The target is transcription elongation factor GreA: MTQTSENVTWLTQEAYDQLKAELEYLSGPARVEIAKKIEAAREEGDLRENGGYHAAKEEQGKQELRVRQLTQLLQHAKVGEAPADTGVVAPGMVVTIAFDGDPDDSLTFLLASREYASSDIETYSPQSPLGSGVNGKKVGEDASYELPNGRTASVKILEAKPYQS

The starting nanobody, numbered sequentially along its chain, is: QVQLVESGGGLVQPRGSLRLSCAASGFTFRGYRVSWYRQAPGKEREMVSTITISKGTINYSDSVKGRFTISRDNAKNTVYLHMNSLKPEDTAVYYCNARSPEYNPWGQGTQVTVSS

The two are predicted to dock like this:
Amino acid sequence: MTQTSENVTWLTQEAYDQLKAELEYLSGPARVEIAKKIEAAREEGDLRENGGYHAAKEEQGKQELRVRQLTQLLQHAKVGEAPADTGVVAPGMVVTIAFDGDPDDSLTFLLASREYASSDIETYSPQSPLGSGVNGKKVGEDASYELPNGRTASVKILEAKPYQS
Amino acid sequence: QVQLVESGGGLVQPRGSLRLSCAASGFTFRGYRVSWYRQAPGKEREMVSTITISKGTINYSDSVKGRFTISRDNAKNTVYLHMNSLKPEDTAVYYCNARSPEYNPWGQGTQVTVSS
């Protein structure tokens, strides 16, 4: 059965607040600032060779794209909502792994997009090598992922619990 | 170009103090496990202290508890080992090690010698 993913994004409260602040800045003060830059460039005269005018217009376009992206992201965000405690690794969970199955050589991290990371815990994206390797695995299962040197890392899932901020 | 560089070793009198530093380049400690190990001549390398933010845990070997303190300064990308009340049996090469999903680097070591 093919899962059709909704555009639902799991966010920590900290990440949500940061993205919301960015959206407010870009849709307010930043719009005013770029509009002033464009107007100032127009008032300097010949627009056909005005590199400042063209750079400002390009910046404005990038900012407006980011505003649209953030608006969509925040409309579909689930903030602080824990995934189900199923013992299966999923985004929004804090995962503990053991390198080479050695429980004394372990790492605990939040499985979530880097864009939405909290500063309180190490965070790995479900699309990262580690994240994709562990996503969907059960506690007690082995997982593997590719290292930067091309070799394969092996880990065992020791624990997966919903994140509680 | 992932590298850990230890410094701060040297000759010190008994009951003296030293601060070892482990600086990382090409690698950011973040909340990863960072450990100090030591190896005396003719002995196996042994863990001295470990710090990790992800687990909220600092551990010391029994032989150094109450005398050594590990700490981390993320702004300087550096981990410290504060050694107090040093004894001749603390004489060893001290190594820094870190563990991340991508890397498990070791430093080259710094010599600590405690003598009268």
């Amino acid at each position: 059965m093919t899962q059709t993913s909704e555009n639902v994004t799991w966010l920590t409260q900290e990440a949500y607040d940061q993205l919301k602040a960015e959206l407010e800045y870009l849709s307010g003060p930043a719009r005013v600032e770029i509009a002033k830059k464009i107007e100032a460039a127009r008032e300097e005269g010949d627009l056909r060779e005005n590199g400042g005018y063209h750079a400002a217009k390009e910046e404005q376009g990038k900012q407006e794209l980011r505003v649209r992206q953030l608006t969509q992201l925040l409309q579909h965000a689930k903030v602080g909502e824990a995934p189900a405690d199923t013992g299966v690794v999923a985004p929004g969970m804090v995962v503990t792994i053991a390198f080479d199955g050695d429980p004394d050589d372990s790492l605990t991290f939040l499985l979530a997009s880097r864009e939405y990371a909290s500063s309180d815990i190490e965070t790995y994206s479900p699309q990262s090598p580690l994240g994709s390797g562990v996503n969907g695995k059960k506690v007690g299962e082995d997982a593997s992922y590719e290292l930067p040197n091309g070799r394969t890392a092996s880990v065992k899932i020791l624990e997966a619990k919903p994140y509680q901020s | 170009q992932v590298q850990l560089v230890e410094s701060g070793g040297g000759l010190v009198q008994p009951r003296g103090s030293l601060r070892l530093s482990c600086a990382a380049s090409g690698f950011t400690f973040r909340g990863y496990r960072v450990s100090w190990y030591r190896q005396a001549p003719g002995k196996e390398r042994e863990m001295v202290s470990t710090i990790t933010i992800s687990k909220g845990t600092i551990n010391y070997s029994d032989s150094v508890k109450g005398r050594f303190t590990i700490s981390r300064d993320n702004a300087k990308n550096t981990v410290y080992l504060h050694m107090n009340s040093l004894k001749p049996e603390d004489t060893a090469v001290y190594y820094c090690n870190a563990r991340s999903p991508e890397y498990n680097p070791w430093g080259q070591g710094t010599q600590v010698t405690v003598s009268s």

Every structure and outcome here comes from computation, and none from an experiment.

Q: What is R33→Y + S54→N + P101→V likely to do to the nanobody's binding?

A: It is predicted to diminish it greatly. In the starting sequence, binder R33 forms a salt bridge with target D105, S54 hydrogen-bonds to the backbone of target T108, and P101 rests against target L107, Y124 and L130. The variant cannot be placed reliably on GreA, so no single substitution can be blamed.

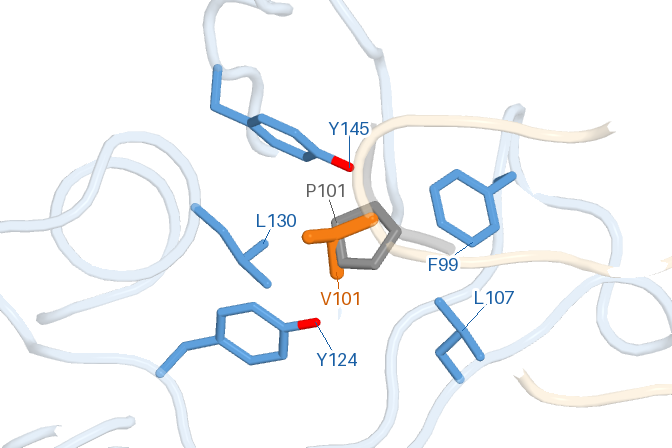
P101→V near target Y124, L130 and Y145, with the old side chain gray, the new one orange and target residues blue. The close-ups each come from a single predicted structure, whose polar contacts are dashed; the discussion ignores those that don't recur across predictions.

Q: Would the F29→G + P101→V variant be expected to bind more weakly than the starting sequence, or more strongly?

A: More strongly, according to the prediction, and it becomes the parent sequence. In CDR3, V101 keeps proline's backbone hydrogen bond to target Y145 and its contacts with Y124 and L130, and now packs against Y145 instead of L107. A small branched side chain plausibly suits this hydrophobic patch, although it does not rescue the previous design. In CDR1, G29 grazes target E122, while binder R30 loses its salt bridge to that residue. Either substitution could account for the gain.

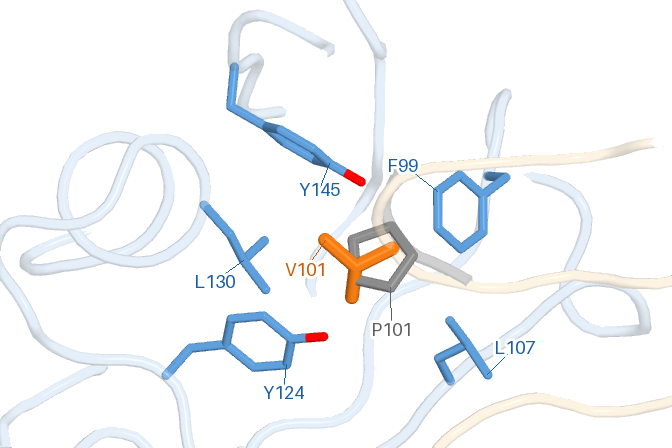
P101→V among target F99, L107, Y124, L130 and Y145.

Q: How is the favourability of binding affected by R33→T + R99→W + E102→Y?

A: It is predicted to fall sharply. Both of these binder arginines form salt bridges with target D105, and E102 hydrogen-bonds to target Y124. No dependable complex emerges for the variant, perhaps because D105 loses both positive partners at once.

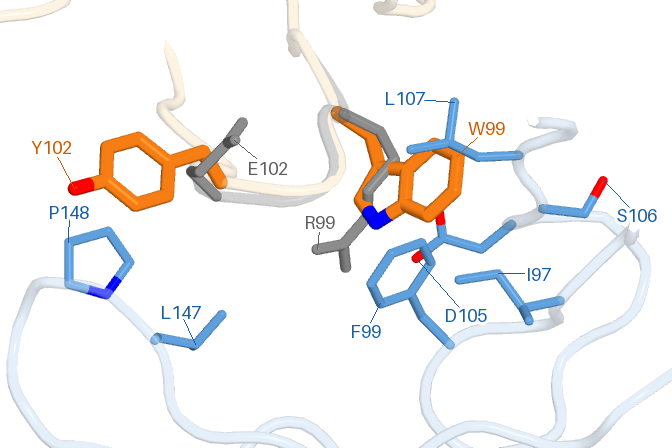
E102→Y and R99→W overlaid on the parent's pose, near target F99, D105, L107 and P148.

Q: Is R30→K + R99→V + E102→V a gain or a loss for binding?

A: A large predicted loss, with the binder's position left uncertain. Binder R99 lies against target F99 and L107 while pairing with D105. Valine is hydrophobic but has neither that reach nor that charge, which may matter even with binder R33 still present.

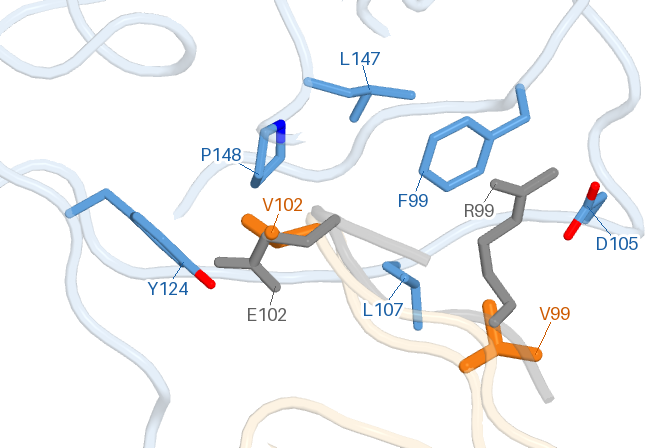
E102→V and R99→V beside target F99, D105, Y124 and P148.

Q: Would you expect V34→M + T52→W to help this binder engage the target?

A: No, it is expected to hinder engagement. Neither original residue makes a lasting contact, and nor does M34. W52 in CDR2 reaches target S106 and L107, but binder V101 loses its packing against target Y145. The added bulk may buy one contact at the expense of a more useful one.

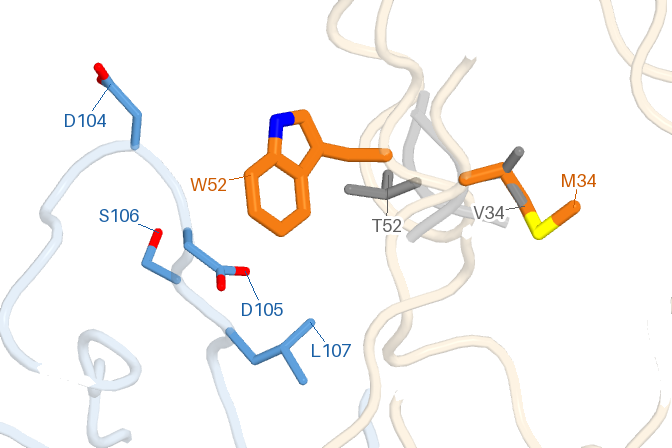
T52→W and V34→M with target D104, D105, S106 and L107.

Q: True or false: R33→L + E102→N + Y103→I is predicted to make this a weaker binder.

A: False, it is predicted to bind more strongly, and it becomes the parent sequence. L33 still lies against target D105, leaving the salt bridge to binder R99. N102 keeps contact with target P148 but gives up the hydrogen bond to Y124, and I103 loses tyrosine's contact with P148. Binder framework residue M47 now meets target D104. Shedding the charge of E102 might suit this acidic surface, but the contacts do not clearly explain the gain.

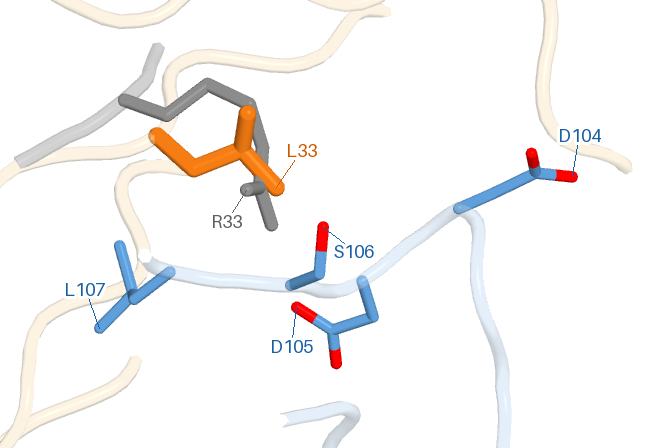
R33→L beside target D104, D105, S106 and L107.

Q: What is R30→N + Y32→M + R99→M likely to do to binding?

A: It is predicted to weaken it severely, and the variant finds no convincing position. Binder R30 and Y32 only brush the target, so suspicion falls on R99. Methionine could mimic its long stem against target F99 and L107, but cannot form the salt bridge with D105.

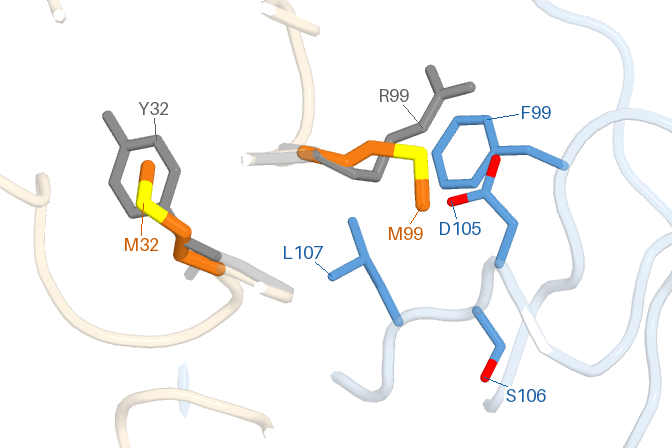
R99→M and Y32→M overlaid on the parent's pose, near target F99, D105 and L107.

Q: Would the Y32→K + N102→G variant be expected to bind more weakly than the parent sequence, or more strongly?

A: Much more weakly, as modelled, even with R99 intact. Lysine puts a charge where binder Y32 skims hydrophobic target L107, and glycine removes the side chain beside target P148 and may loosen CDR3. Without a trustworthy model of the complex, both explanations remain tentative.

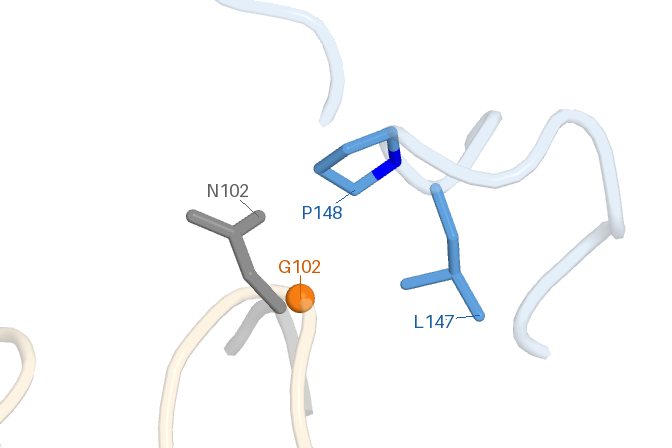
N102→G overlaid on the parent's pose, beside target L147 and P148.

Q: How does R30→H + S100→W + N102→I affect the favourability of binding?

A: It drops steeply in the prediction, which yields no clear binding arrangement. Binder S100 lightly touches target F99 and L107, between the closely engaged R99 and V101. Tryptophan there could crowd both neighbours, though the other substitutions may contribute.

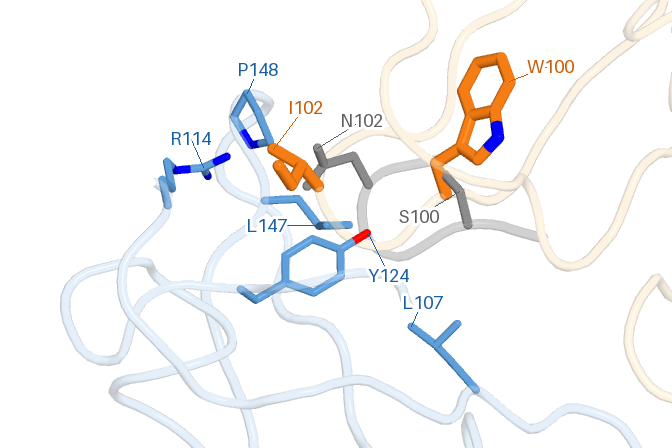
N102→I and S100→W near target L107, R114, Y124 and P148.

Q: In your view, is R99→K + N102→M a gain or a loss?

A: Seemingly a heavy loss, with no reliable fit predicted. Lysine keeps the positive charge but lacks arginine's flat guanidinium group, so it may be less able to pair with target D105 while covering F99 and L107. Replacing binder N102 beside target P148 could also be responsible.

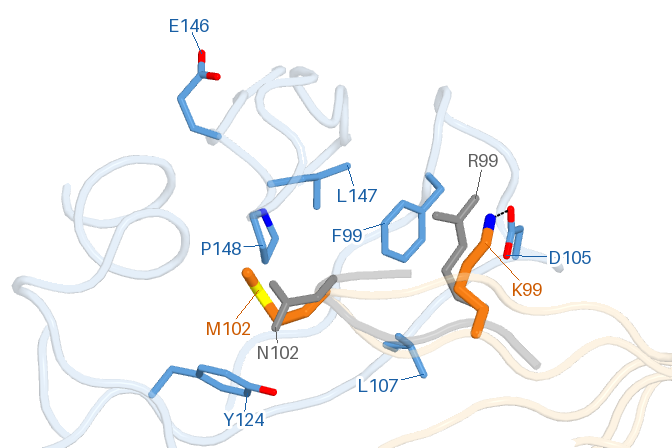
R99→K and N102→M with target F99, D105, L107 and P148.

Q: Should R99→L + V101→K help the binder engage GreA?

A: No, it is expected to hinder engagement badly. Leucine cannot form a salt bridge with target D105, and lysine brings a charge to the hydrophobic patch of target Y124, L130 and Y145. Both mismatches are inferred from the parent, since the variant's placement is unresolved.

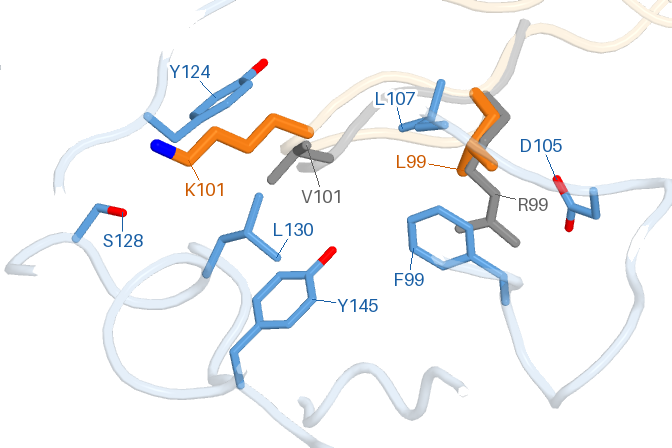
V101→K and R99→L overlaid on the parent's pose, near target D105, Y124, L130 and Y145.

Q: True or false: G29→S + L33→R is expected to weaken binding.

A: True, predicted binding becomes far weaker. S29 gains a hydrogen bond to target E122, and R33 restores its salt bridge with target D105. However, the binder shifts: CDR2 gains contacts, while M47 leaves target D104 and R99 no longer packs against target D105 and L107. The new polar bonds apparently fail to make up for the lost packing.

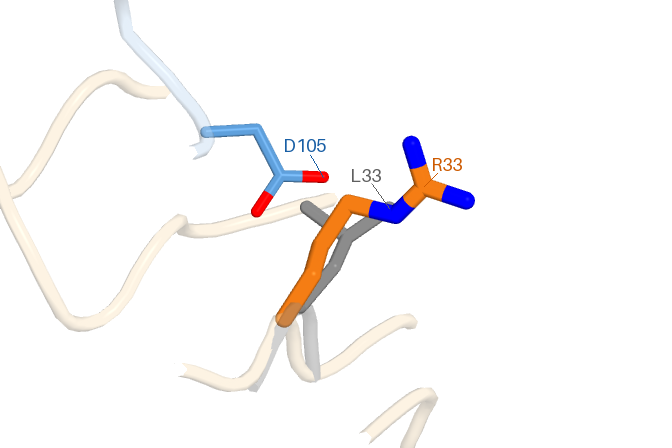
L33→R beside target D105, with the parent binder overlaid on the new pose.

Q: What is G31→H + R99→G + V101→R likely to do to binding?

A: It is expected to reduce it drastically, and no credible complex is modelled. Glycine removes the whole side chain that spans target F99, D105 and L107. Arginine at binder position 101 is probably too long and too charged for the patch around target L130.

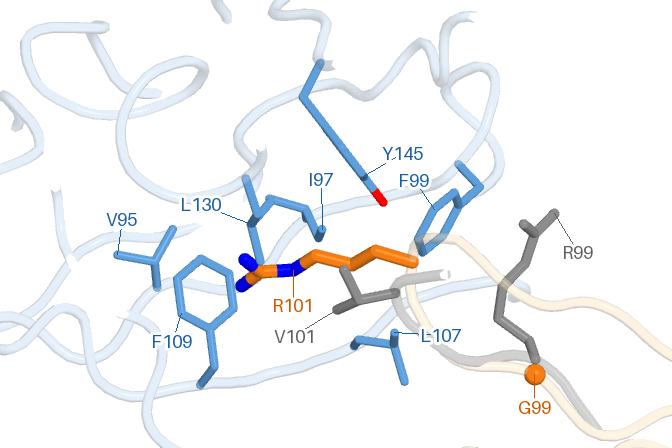
V101→R and R99→G overlaid on the parent's pose, near target F99, L107, L130 and Y145.

Q: Would G29→D + N59→L make predicted binding weaker or stronger?

A: Far weaker, as computed, with the binder's location in doubt. Binder G29 makes no consistent contact and N59 only grazes target D104, so lost contacts explain little. Aspartate might be repelled by target E122, or CDR1 may need glycine's flexibility.

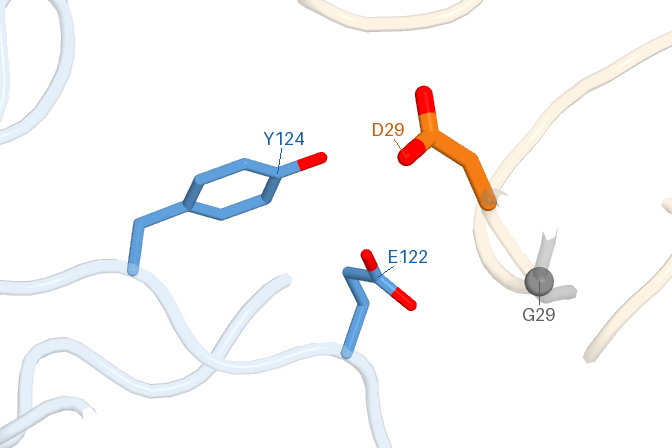
G29→D near target E122 and Y124.

Q: How is the favourability of binding affected by R30→Q + R99→Q?

A: It is computed to fall a long way, and the variant cannot be positioned with confidence. Binder R30 hardly meets target E122, making R99 the likelier cause. Glutamine can hydrogen-bond, but it is shorter than arginine and offers target D105 no opposite charge.

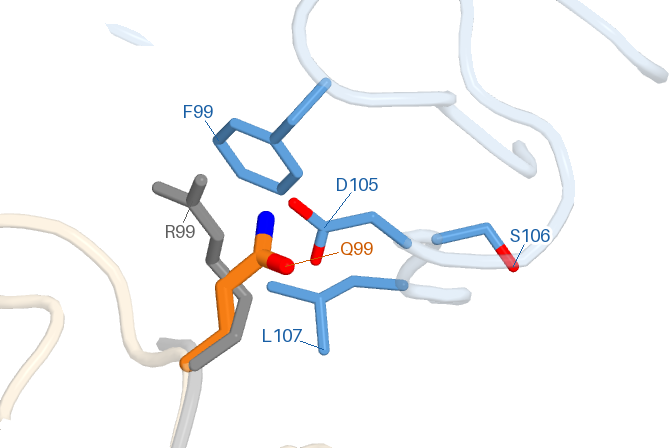
R99→Q overlaid on the parent's pose, near target F99, D105 and L107.

The best design carries F29→G + R33→L + P101→V + E102→N + Y103→I. It is predicted to bind far better than the starting sequence, with moderate confidence in its interface.

Its sequence is: QVQLVESGGGLVQPRGSLRLSCAASGFTGRGYLVSWYRQAPGKEREMVSTITISKGTINYSDSVKGRFTISRDNAKNTVYLHMNSLKPEDTAVYYCNARSVNINPWGQGTQVTVSS

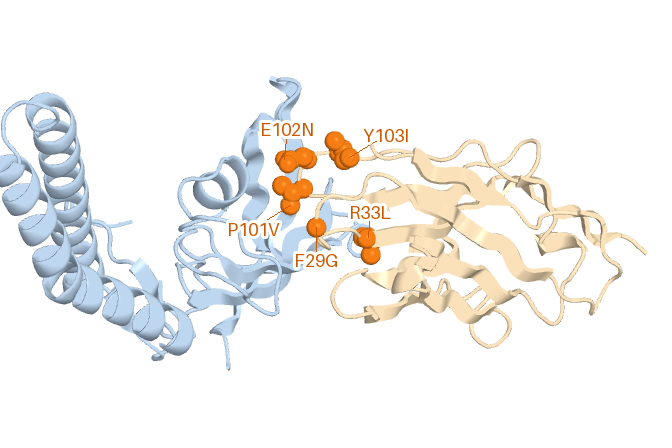
The final complex, with GreA pale blue, the binder pale orange and side chains that differ from the start as orange spheres.

The predictions favour an interface carried by CDR3. Arginine at binder position 99 pairs with target D105 and covers F99 and L107; every design replacing it fares far worse, though always with other substitutions present. A compact hydrophobic residue at 101 fits target Y124, L130 and Y145, and asparagine at 102 rests against target P148. Binder L33 and M47 add packing against target D105 and D104, and the best design keeps glycine at 29. The results argue against positive charge at 101, tryptophan at 52 or 100, and extra polar contacts that come at the cost of R99's packing.